# Nanobody substitutions against PurS

The target is the phosphoribosylformylglycinamidine synthase subunit PurS from Thermoplasmata.

Target sequence: MAVVEIRISLKEGVEDPEGKNTKKALELLGYNVGDVRVSKVFTIEINEHRDVLEVAKDMCKRLLANPVIHNYDIKLVMTDDEKAVQ

Starting nanobody, numbered sequentially along its chain: EVQLVESGGGLVQPGGSLRLSCAASGFTFSQFYMSWVRQAPGKGLEWIGVISSSGSANYNPSLKSLVTISRDNSKNTLYLQMNSLRAEDTATYYCARVVYISGDYTSLEFDIWGQGTTVTVSS

Here is the predicted structure of the unmutated complex.
């Protein structure tokens, strides 16, 4: 069993309406902020007995990310091998 | 315990070739992306490339013509073949186990490092 975090973010130049609306709301509350960008994080438990970073990358390519508008990154958060390291 | 042990470093003439090995133990090698990273004397770390568990490699564009990364999962061994070596390739070479990738491989993070093997390119 392993847990990965997959962050899906917008590419440079892609409009982020949620980020723009959030910036406006923060300014109305009195904060002095610059650009606001919104990303989505999936935390996934993978129960396969193969390379979970490779599995997660395939999930991004097939479902979680749109290559036209998204970047993604994948972090291995926990694995059974993590205990063997410690 | 988890270990990565590099070998194959030494003194080599400019224009020469060298193959480095990284022996892995204490974890399921075939389930991890692996990477080579180097550090020239007095310089920061420079990423060389990454290889998936299935053998697909991606390289630092500035080094792509000089290096080939391969692995033999049955021997728990990662390899770095270097060709046409130059004095600027003098460095300590490390293998590392990957725990973070960006989709374009421009960002990587590592949790386990070897001790390194030193390559000196000199006349």
């Amino acid at each position: 069993m392993a847990v990965v975090e997959i962050r899906i973010s917008l590419k440079e130049g892609v409009e982020d309406p949620e980020g723009k609306n959030t910036k406006k709301a923060l300014e109305l509350l009195g904060y002095n902020v610059g650009d606001v960008r919104v990303s989505k994080v999936f935390t996934i438990e993978i129960n396969e007995h193969r390379d979970v970073l490779e599995v997660a990358k395939d999930m991004c390519k097939r479902l979680l990310a749109n290559p036209v508008i998204h970047n993604y990154d994948i972090k291995l958060v926990m694995t059974d091998d993590e205990k063997a390291v410690q | 315990e988890v270990q990565l042990v590099e070998s194959g470093g030494g003194l080599v003439q400019p224009g020469g070739s060298l193959r480095l090995s990284c022996a892995a133990s204490g974890f399921t090698f075939s389930q991890f992306y692996m990477s080579w990273v180097r550090q020239a004397p007095g310089k920061g770390l420079e990423w060389i490339g990454v290889i998936s568990s299935s053998g697909s490699a991606n390289y630092n564009p500035s080094l792509k013509s000089l290096v080939t990364i391969s692995r033999d999962n049955s021997k728990n061994t990662l390899y770095l073949q270097m060709n046409s070596l130059r004095a600027e390739d003098t460095a300590t070479y490390y293998c590392a186990r990957v725990v973070y990738i960006s989709g374009d491989y421009t960002s990587l993070e590592f949790d386990i490092w070897g001790q390194g093997t030193t390559v000196t390119v000199s006349s």

Every structure and outcome here is a computed prediction, and none comes from measurement.

## The CDR1 and CDR3 loops

What happens when the binder has arginine in place of Gln31 and glycine in place of Tyr105? Gln31 touches target His49 and Arg50, while Tyr105 rests against target Lys57.

Result: Predicted binding is essentially unchanged, so the starting design remains the reference, the best so far. Arg31 forms a salt bridge with target Asp81, but Gly105 has no steady contact. A gain and a loss may cancel.

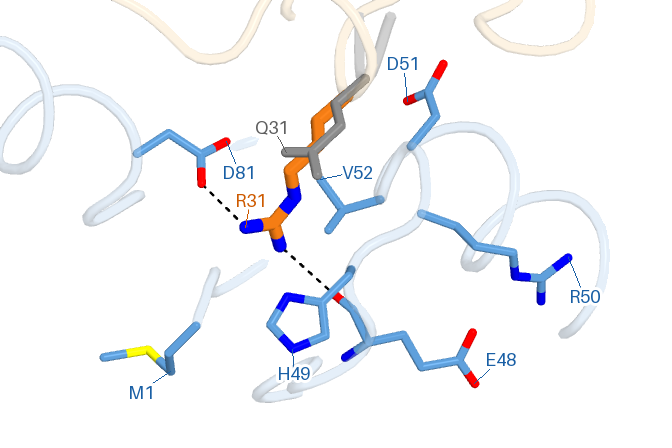
Arginine (orange) in place of binder Gln31 (gray), with target residues including Glu48, His49 and Asp81 in blue. Only one of the repeated predictions is pictured each time, with dashes for its possible hydrogen bonds; some don't hold up in repeat predictions, and the text doesn't count them.

What about tryptophan in place of Gln31, with asparagine in place of Arg97? Gln31 hydrogen-bonds to the target's His49 backbone; Arg97 has no steady target partner.

Result: This candidate is predicted to impair binding severely. It cannot be placed reliably on the target, so contacts offer no explanation.

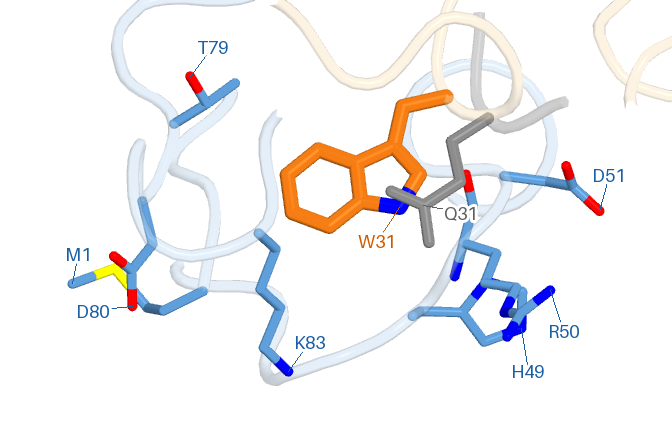
Tryptophan in place of binder Gln31, with target His49, Arg50 and Asp51.

How does the binder fare with phenylalanine in place of Tyr100 and serine in place of Gly103? Tyr100 lies along target Asp73 to Lys75, hydrogen-bonding to Asp73; Gly103's backbone bonds to target Lys57 and Tyr72.

Result: The pair is computed to be favorable and enters the reference. Phe100 still lies against Asp73 and Lys75, without the hydrogen bond. Ser103 adds packing and another bond to Tyr72, while binder Tyr105 takes over bonding to Lys57. A closer fit to this strand may help, though neither substitution is tested alone.

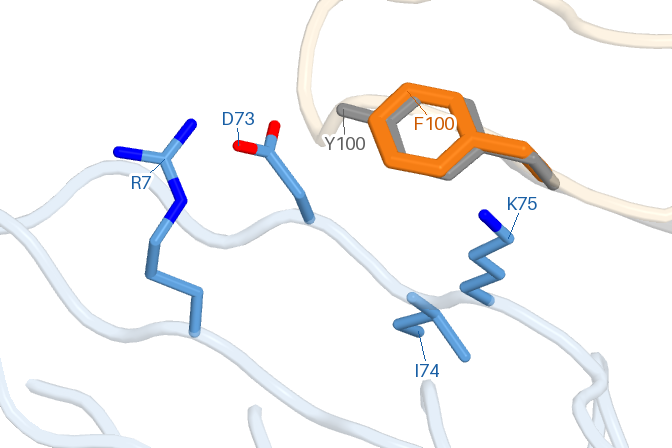
Phenylalanine in place of binder Tyr100, beside target Asp73, Ile74 and Lys75.

What follows from tyrosine in place of Gly26 and glutamine in place of Val99? Gly26 grazes target Val85; Val99 meets target Leu76 through packing and a backbone bond.

Result: The substitutions are predicted to impair binding. Tyr26 makes only glancing contacts. Gln99 adds a bond to Leu76, but binder Ile101 loses its packing against target Ile74, suggesting a disturbed hydrophobic fit.

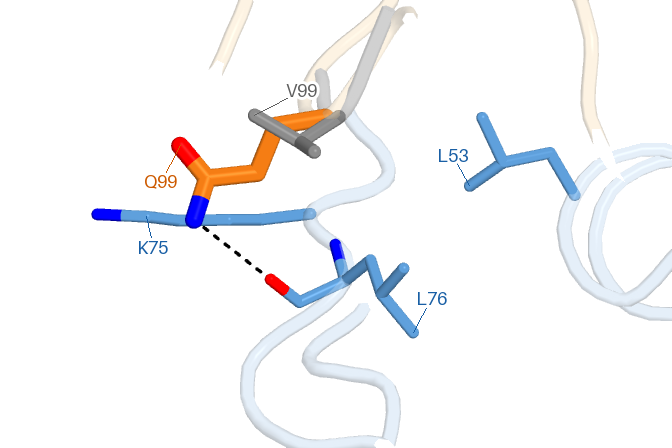
Glutamine in place of binder Val99, near target Leu53, Lys75 and Leu76.

## Around the target's Asp51, Asp81 and Glu82

Binder Tyr33 covers target Asp51, Leu53 and Glu54. What does serine in place of Tyr33 do?

Result: Serine is predicted to improve binding and is carried forward. Both its backbone and its hydroxyl bond to Asp51, and binder Val98 now reaches Leu53, although binder Ser53 loses a bond to Asp51. The smaller side chain probably lets the surfaces settle closer.

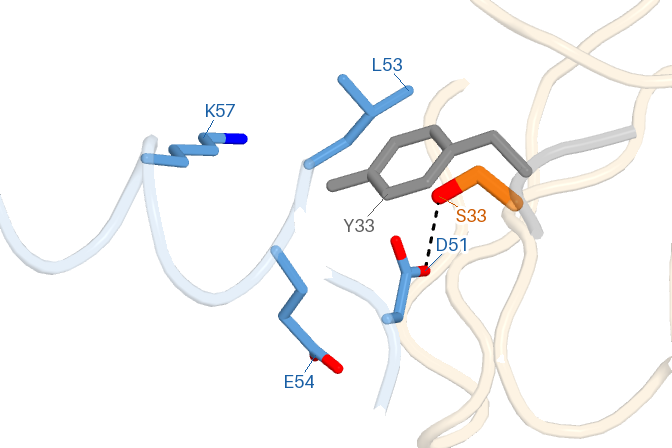
Serine in place of binder Tyr33, beside target Asp51, Leu53 and Glu54.

In this reference, binder Arg97 forms a salt bridge with target Glu82. How does histidine in place of Arg97 compare?

Result: It is computed to be unfavorable. His97 merely brushes target Leu76. Shorter and mostly uncharged, histidine probably cannot sustain the bridge.

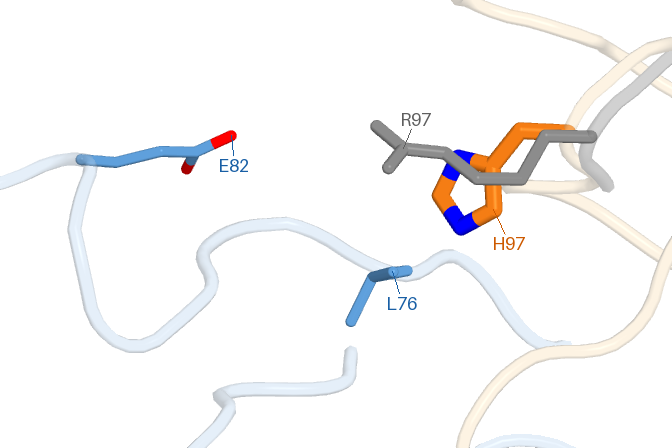
Histidine in place of binder Arg97, with target Leu76 and Glu82.

What if the binder takes tyrosine in place of Ser30 and arginine in place of Gln31? Ser30 scarcely reaches target Asp51; Gln31 leans on target His49 and Arg50.

Result: Predicted to improve binding, this candidate becomes the reference. Tyr30 rests on His49. Arg31 bonds to the backbones of target Glu48, Arg50 and Val52 and pairs with target Asp81. Its reach and charge seem well suited here, but it brought no net gain alongside Gly105, so its companions probably matter.

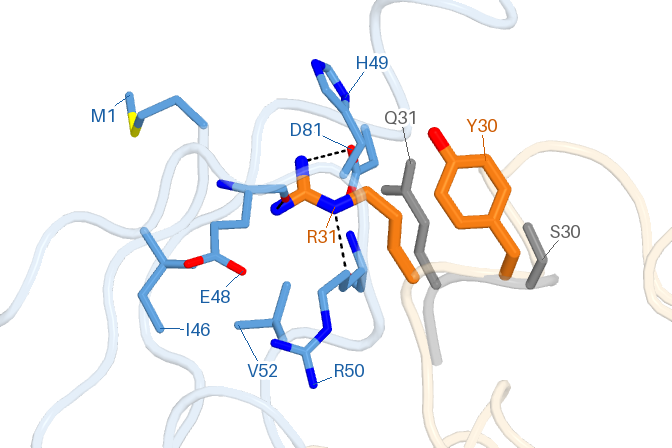
Tyrosine in place of binder Ser30 and arginine in place of Gln31, among target Glu48, His49, Arg50, Val52 and Asp81.

What comes of histidine in place of Arg31 and tyrosine in place of Val99? Arg31 holds the network just described, and Val99 lies against target Leu76.

Result: The computed effect is strongly unfavorable. His31 trades the salt bridge for a hydrogen bond and loses target Val52, while binder Tyr30 leaves target His49. Tyr99 keeps the backbone bond to Leu76 but shifts its packing to target Lys75. Either substitution could be responsible.

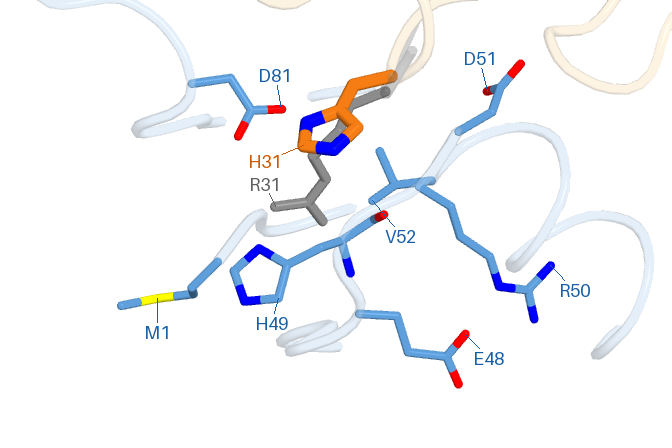
Histidine in place of binder Arg31, near target His49, Arg50 and Asp81.

What about restoring tyrosine in place of both Ser33 and Phe100? Ser33 bonds to target Asp51, and Phe100 touches target Asp73 and Lys75.

Result: This is predicted to impair binding greatly. Tyr100 regains its Asp73 bond, but Tyr33 makes none to Asp51, and binder Tyr30 and Arg31 lose target His49 and Val52, respectively. Given serine's earlier advantage alone, bulk at position 33 likely displaces CDR1.

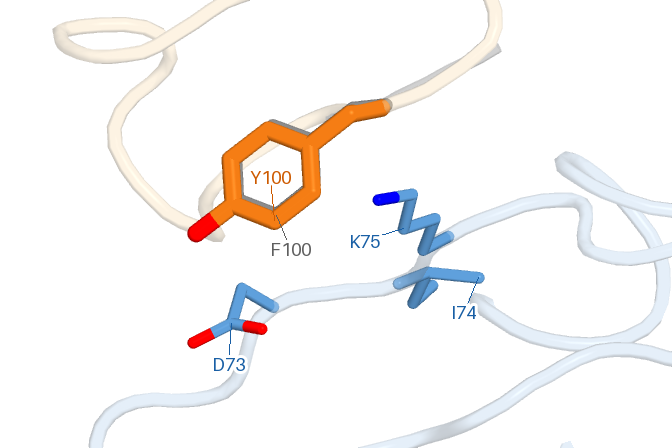
Tyrosine in place of binder Phe100, beside target Asp73, Ile74 and Lys75.

## The target's helices and neighboring strand

How does aspartate in place of Val98 combine with asparagine in place of Ser103? Val98 contacts target Leu53, and Ser103 bonds to target Tyr72.

Result: Together they are computed to be unfavorable. Asn103 preserves the Tyr72 bonds, but Asp98 hardly meets Leu53. Putting a charge beside that leucine is the likelier cost.

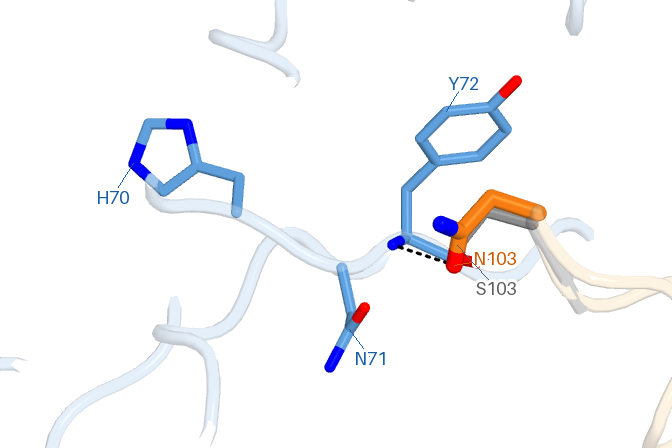
Asparagine in place of binder Ser103, with target His70, Asn71 and Tyr72.

Binder Phe27 grazes target Glu82, the salt-bridge partner of Arg97. What do tyrosine in place of Phe27 and lysine in place of Arg97 change?

Result: They are predicted to impair binding. Tyr27 rests against Glu82 and Lys97 keeps the bridge, so the contacts leave the decline unexplained.

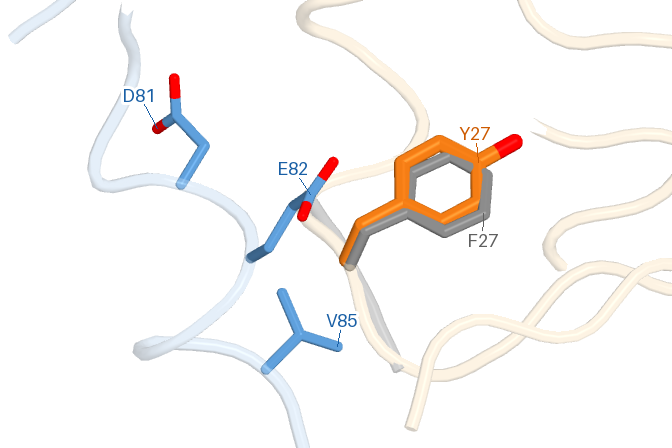
Tyrosine in place of binder Phe27, near target Asp81, Glu82 and Val85.

What happens with isoleucine in place of Phe32 and lysine in place of Ser33? Phe32 sits against target Leu76 and Asp81, while Ser33 bonds to target Asp51.

Result: The candidate is computed to be highly unfavorable. Ile32 makes only faint contacts. Lys33 gains a salt bridge with target Glu54, but the position's Asp51 bonds vanish, as do those from binder Ser52 and Ser54 to Glu54. The new charge pair apparently cannot repay the lost bonds and packing.

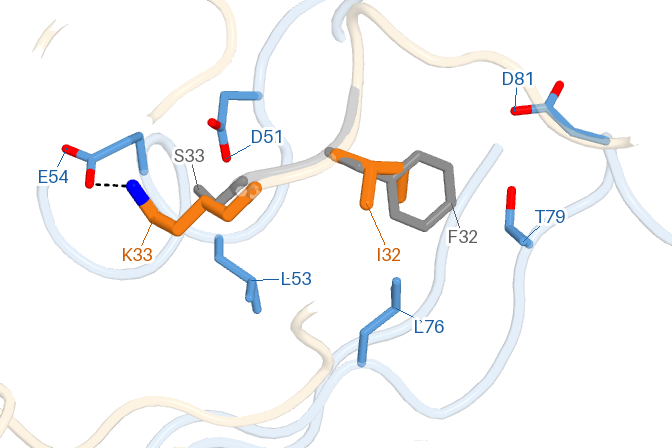
Isoleucine in place of binder Phe32 and lysine in place of Ser33, with target Asp51, Glu54, Leu76 and Asp81.

Binder Ser103 nestles against target Tyr72 and bonds to its backbone. What does glutamate in place of Ser103 do?

Result: Predicted binding stays about level, and serine is retained. Glu103 keeps the Tyr72 contacts and bonds through its backbone to target Lys57. Reliance on backbone bonds may make this position tolerant.

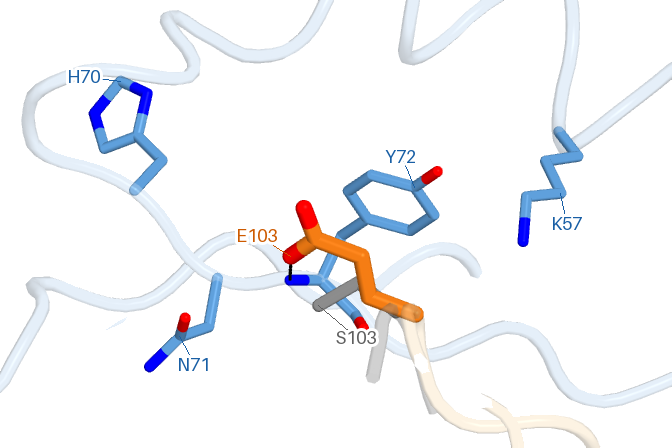
Glutamate in place of binder Ser103, near target Lys57, Asn71 and Tyr72.

And aspartate in place of Ser102, with tryptophan in place of Ser103? Ser102 skims target Tyr72 and Asp73, next to Ser103's bonds with Tyr72.

Result: The computed effect is roughly neutral, leaving the reference unchanged. Asp102 lies against Asp73; Trp103 keeps the backbone pairing with Tyr72 and bonds to target Asn71 and Lys57. The position may simply be permissive, or repulsion between the aspartates may offset a gain.

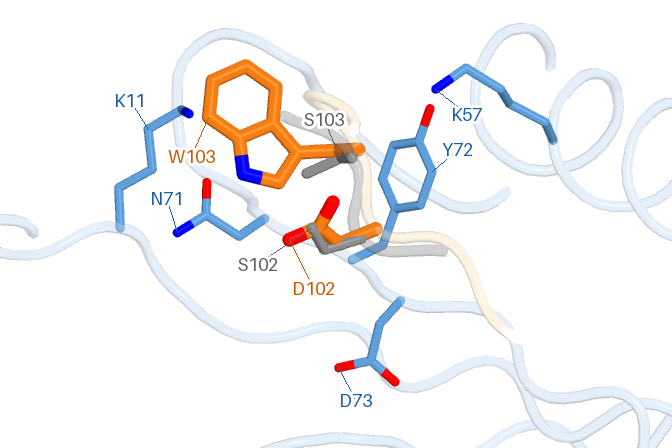
Aspartate in place of binder Ser102 and tryptophan in place of Ser103, with target Lys57, Asn71, Tyr72 and Asp73.

How do asparagine in place of Arg31 and histidine in place of Tyr105 fare? Arg31 links target Asp81 with the backbone around target Arg50; Tyr105 touches and bonds to target Lys57.

Result: They are predicted to impair binding sharply. Asn31 bonds to Arg50 and Asp81 but loses the salt bridge and target Glu48 and Val52. His105 scarcely reaches Lys57. Both side chains may be too short.

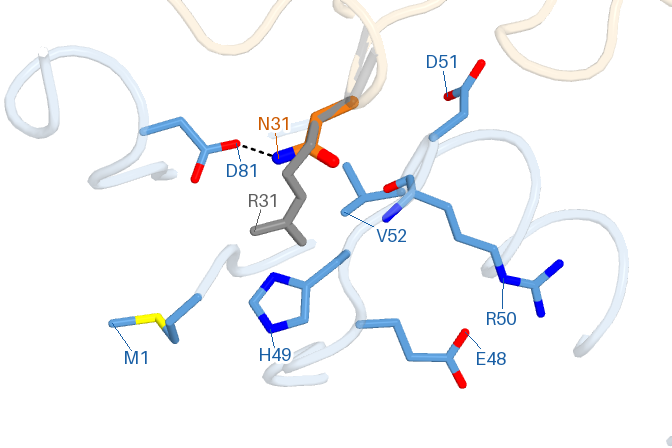
Asparagine in place of binder Arg31, among target Glu48, Arg50, Val52 and Asp81.

Binder Ile101 contacts target Leu53 and Ile74, pairing backbones with the latter. What does tyrosine in place of Ile101 bring?

Result: Tyrosine is computed to be unfavorable. It keeps those contacts, adds a bond to Leu53's backbone and touches target Lys57, but binder Arg31 loses its packing against target Val52. The ring may be too large to fit without shifting the binder.

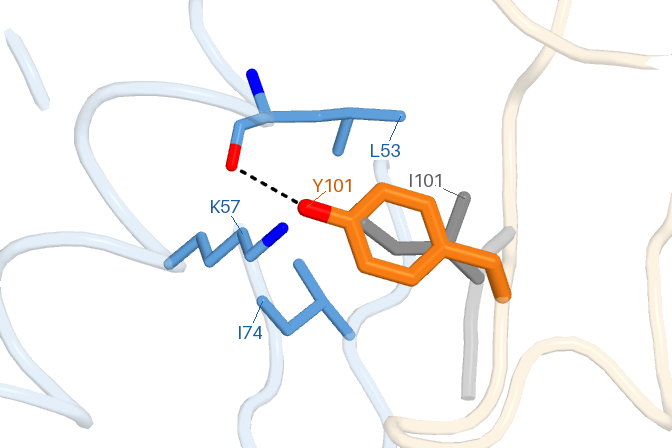
Tyrosine in place of binder Ile101, beside target Leu53, Lys57 and Ile74.

## The whole interface

The best candidate carries Tyr30, Arg31, Ser33, Phe100 and Ser103, which together are predicted to improve binding greatly over the start. Its interface is modelled with confidence.

Final sequence: EVQLVESGGGLVQPGGSLRLSCAASGFTFYRFSMSWVRQAPGKGLEWIGVISSSGSANYNPSLKSLVTISRDNSKNTLYLQMNSLRAEDTATYYCARVVFISSDYTSLEFDIWGQGTTVTVSS

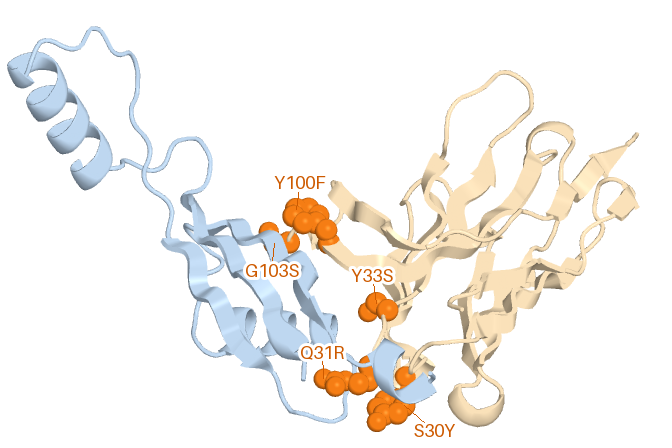
The final complex, with the target pale blue, the binder pale orange and side chains that differ from the start as orange spheres.

What, then, does PurS want from a binder? In CDR1, the predictions favor a small hydrogen-bonding serine at 33 for target Asp51, and a long, positive arginine at 31, accompanied by Tyr30, for target Asp81 and the nearby loop backbone.

In CDR3, they favor backbone pairing with target Tyr72, Ile74 and Leu76, compact hydrophobic side chains at 98, 99 and 101, and arginine at 97 facing target Glu82. Aromatic residues at 32, 100 and 105 appear useful, though the evidence for these, as for 30, 31, 98 and 99, comes from paired substitutions. Position 103 accepts varied side chains.

The predictions argue against bulk at 33 or 101 and, less directly, against shortening Arg31, enlarging Val99 or putting a charge at 98.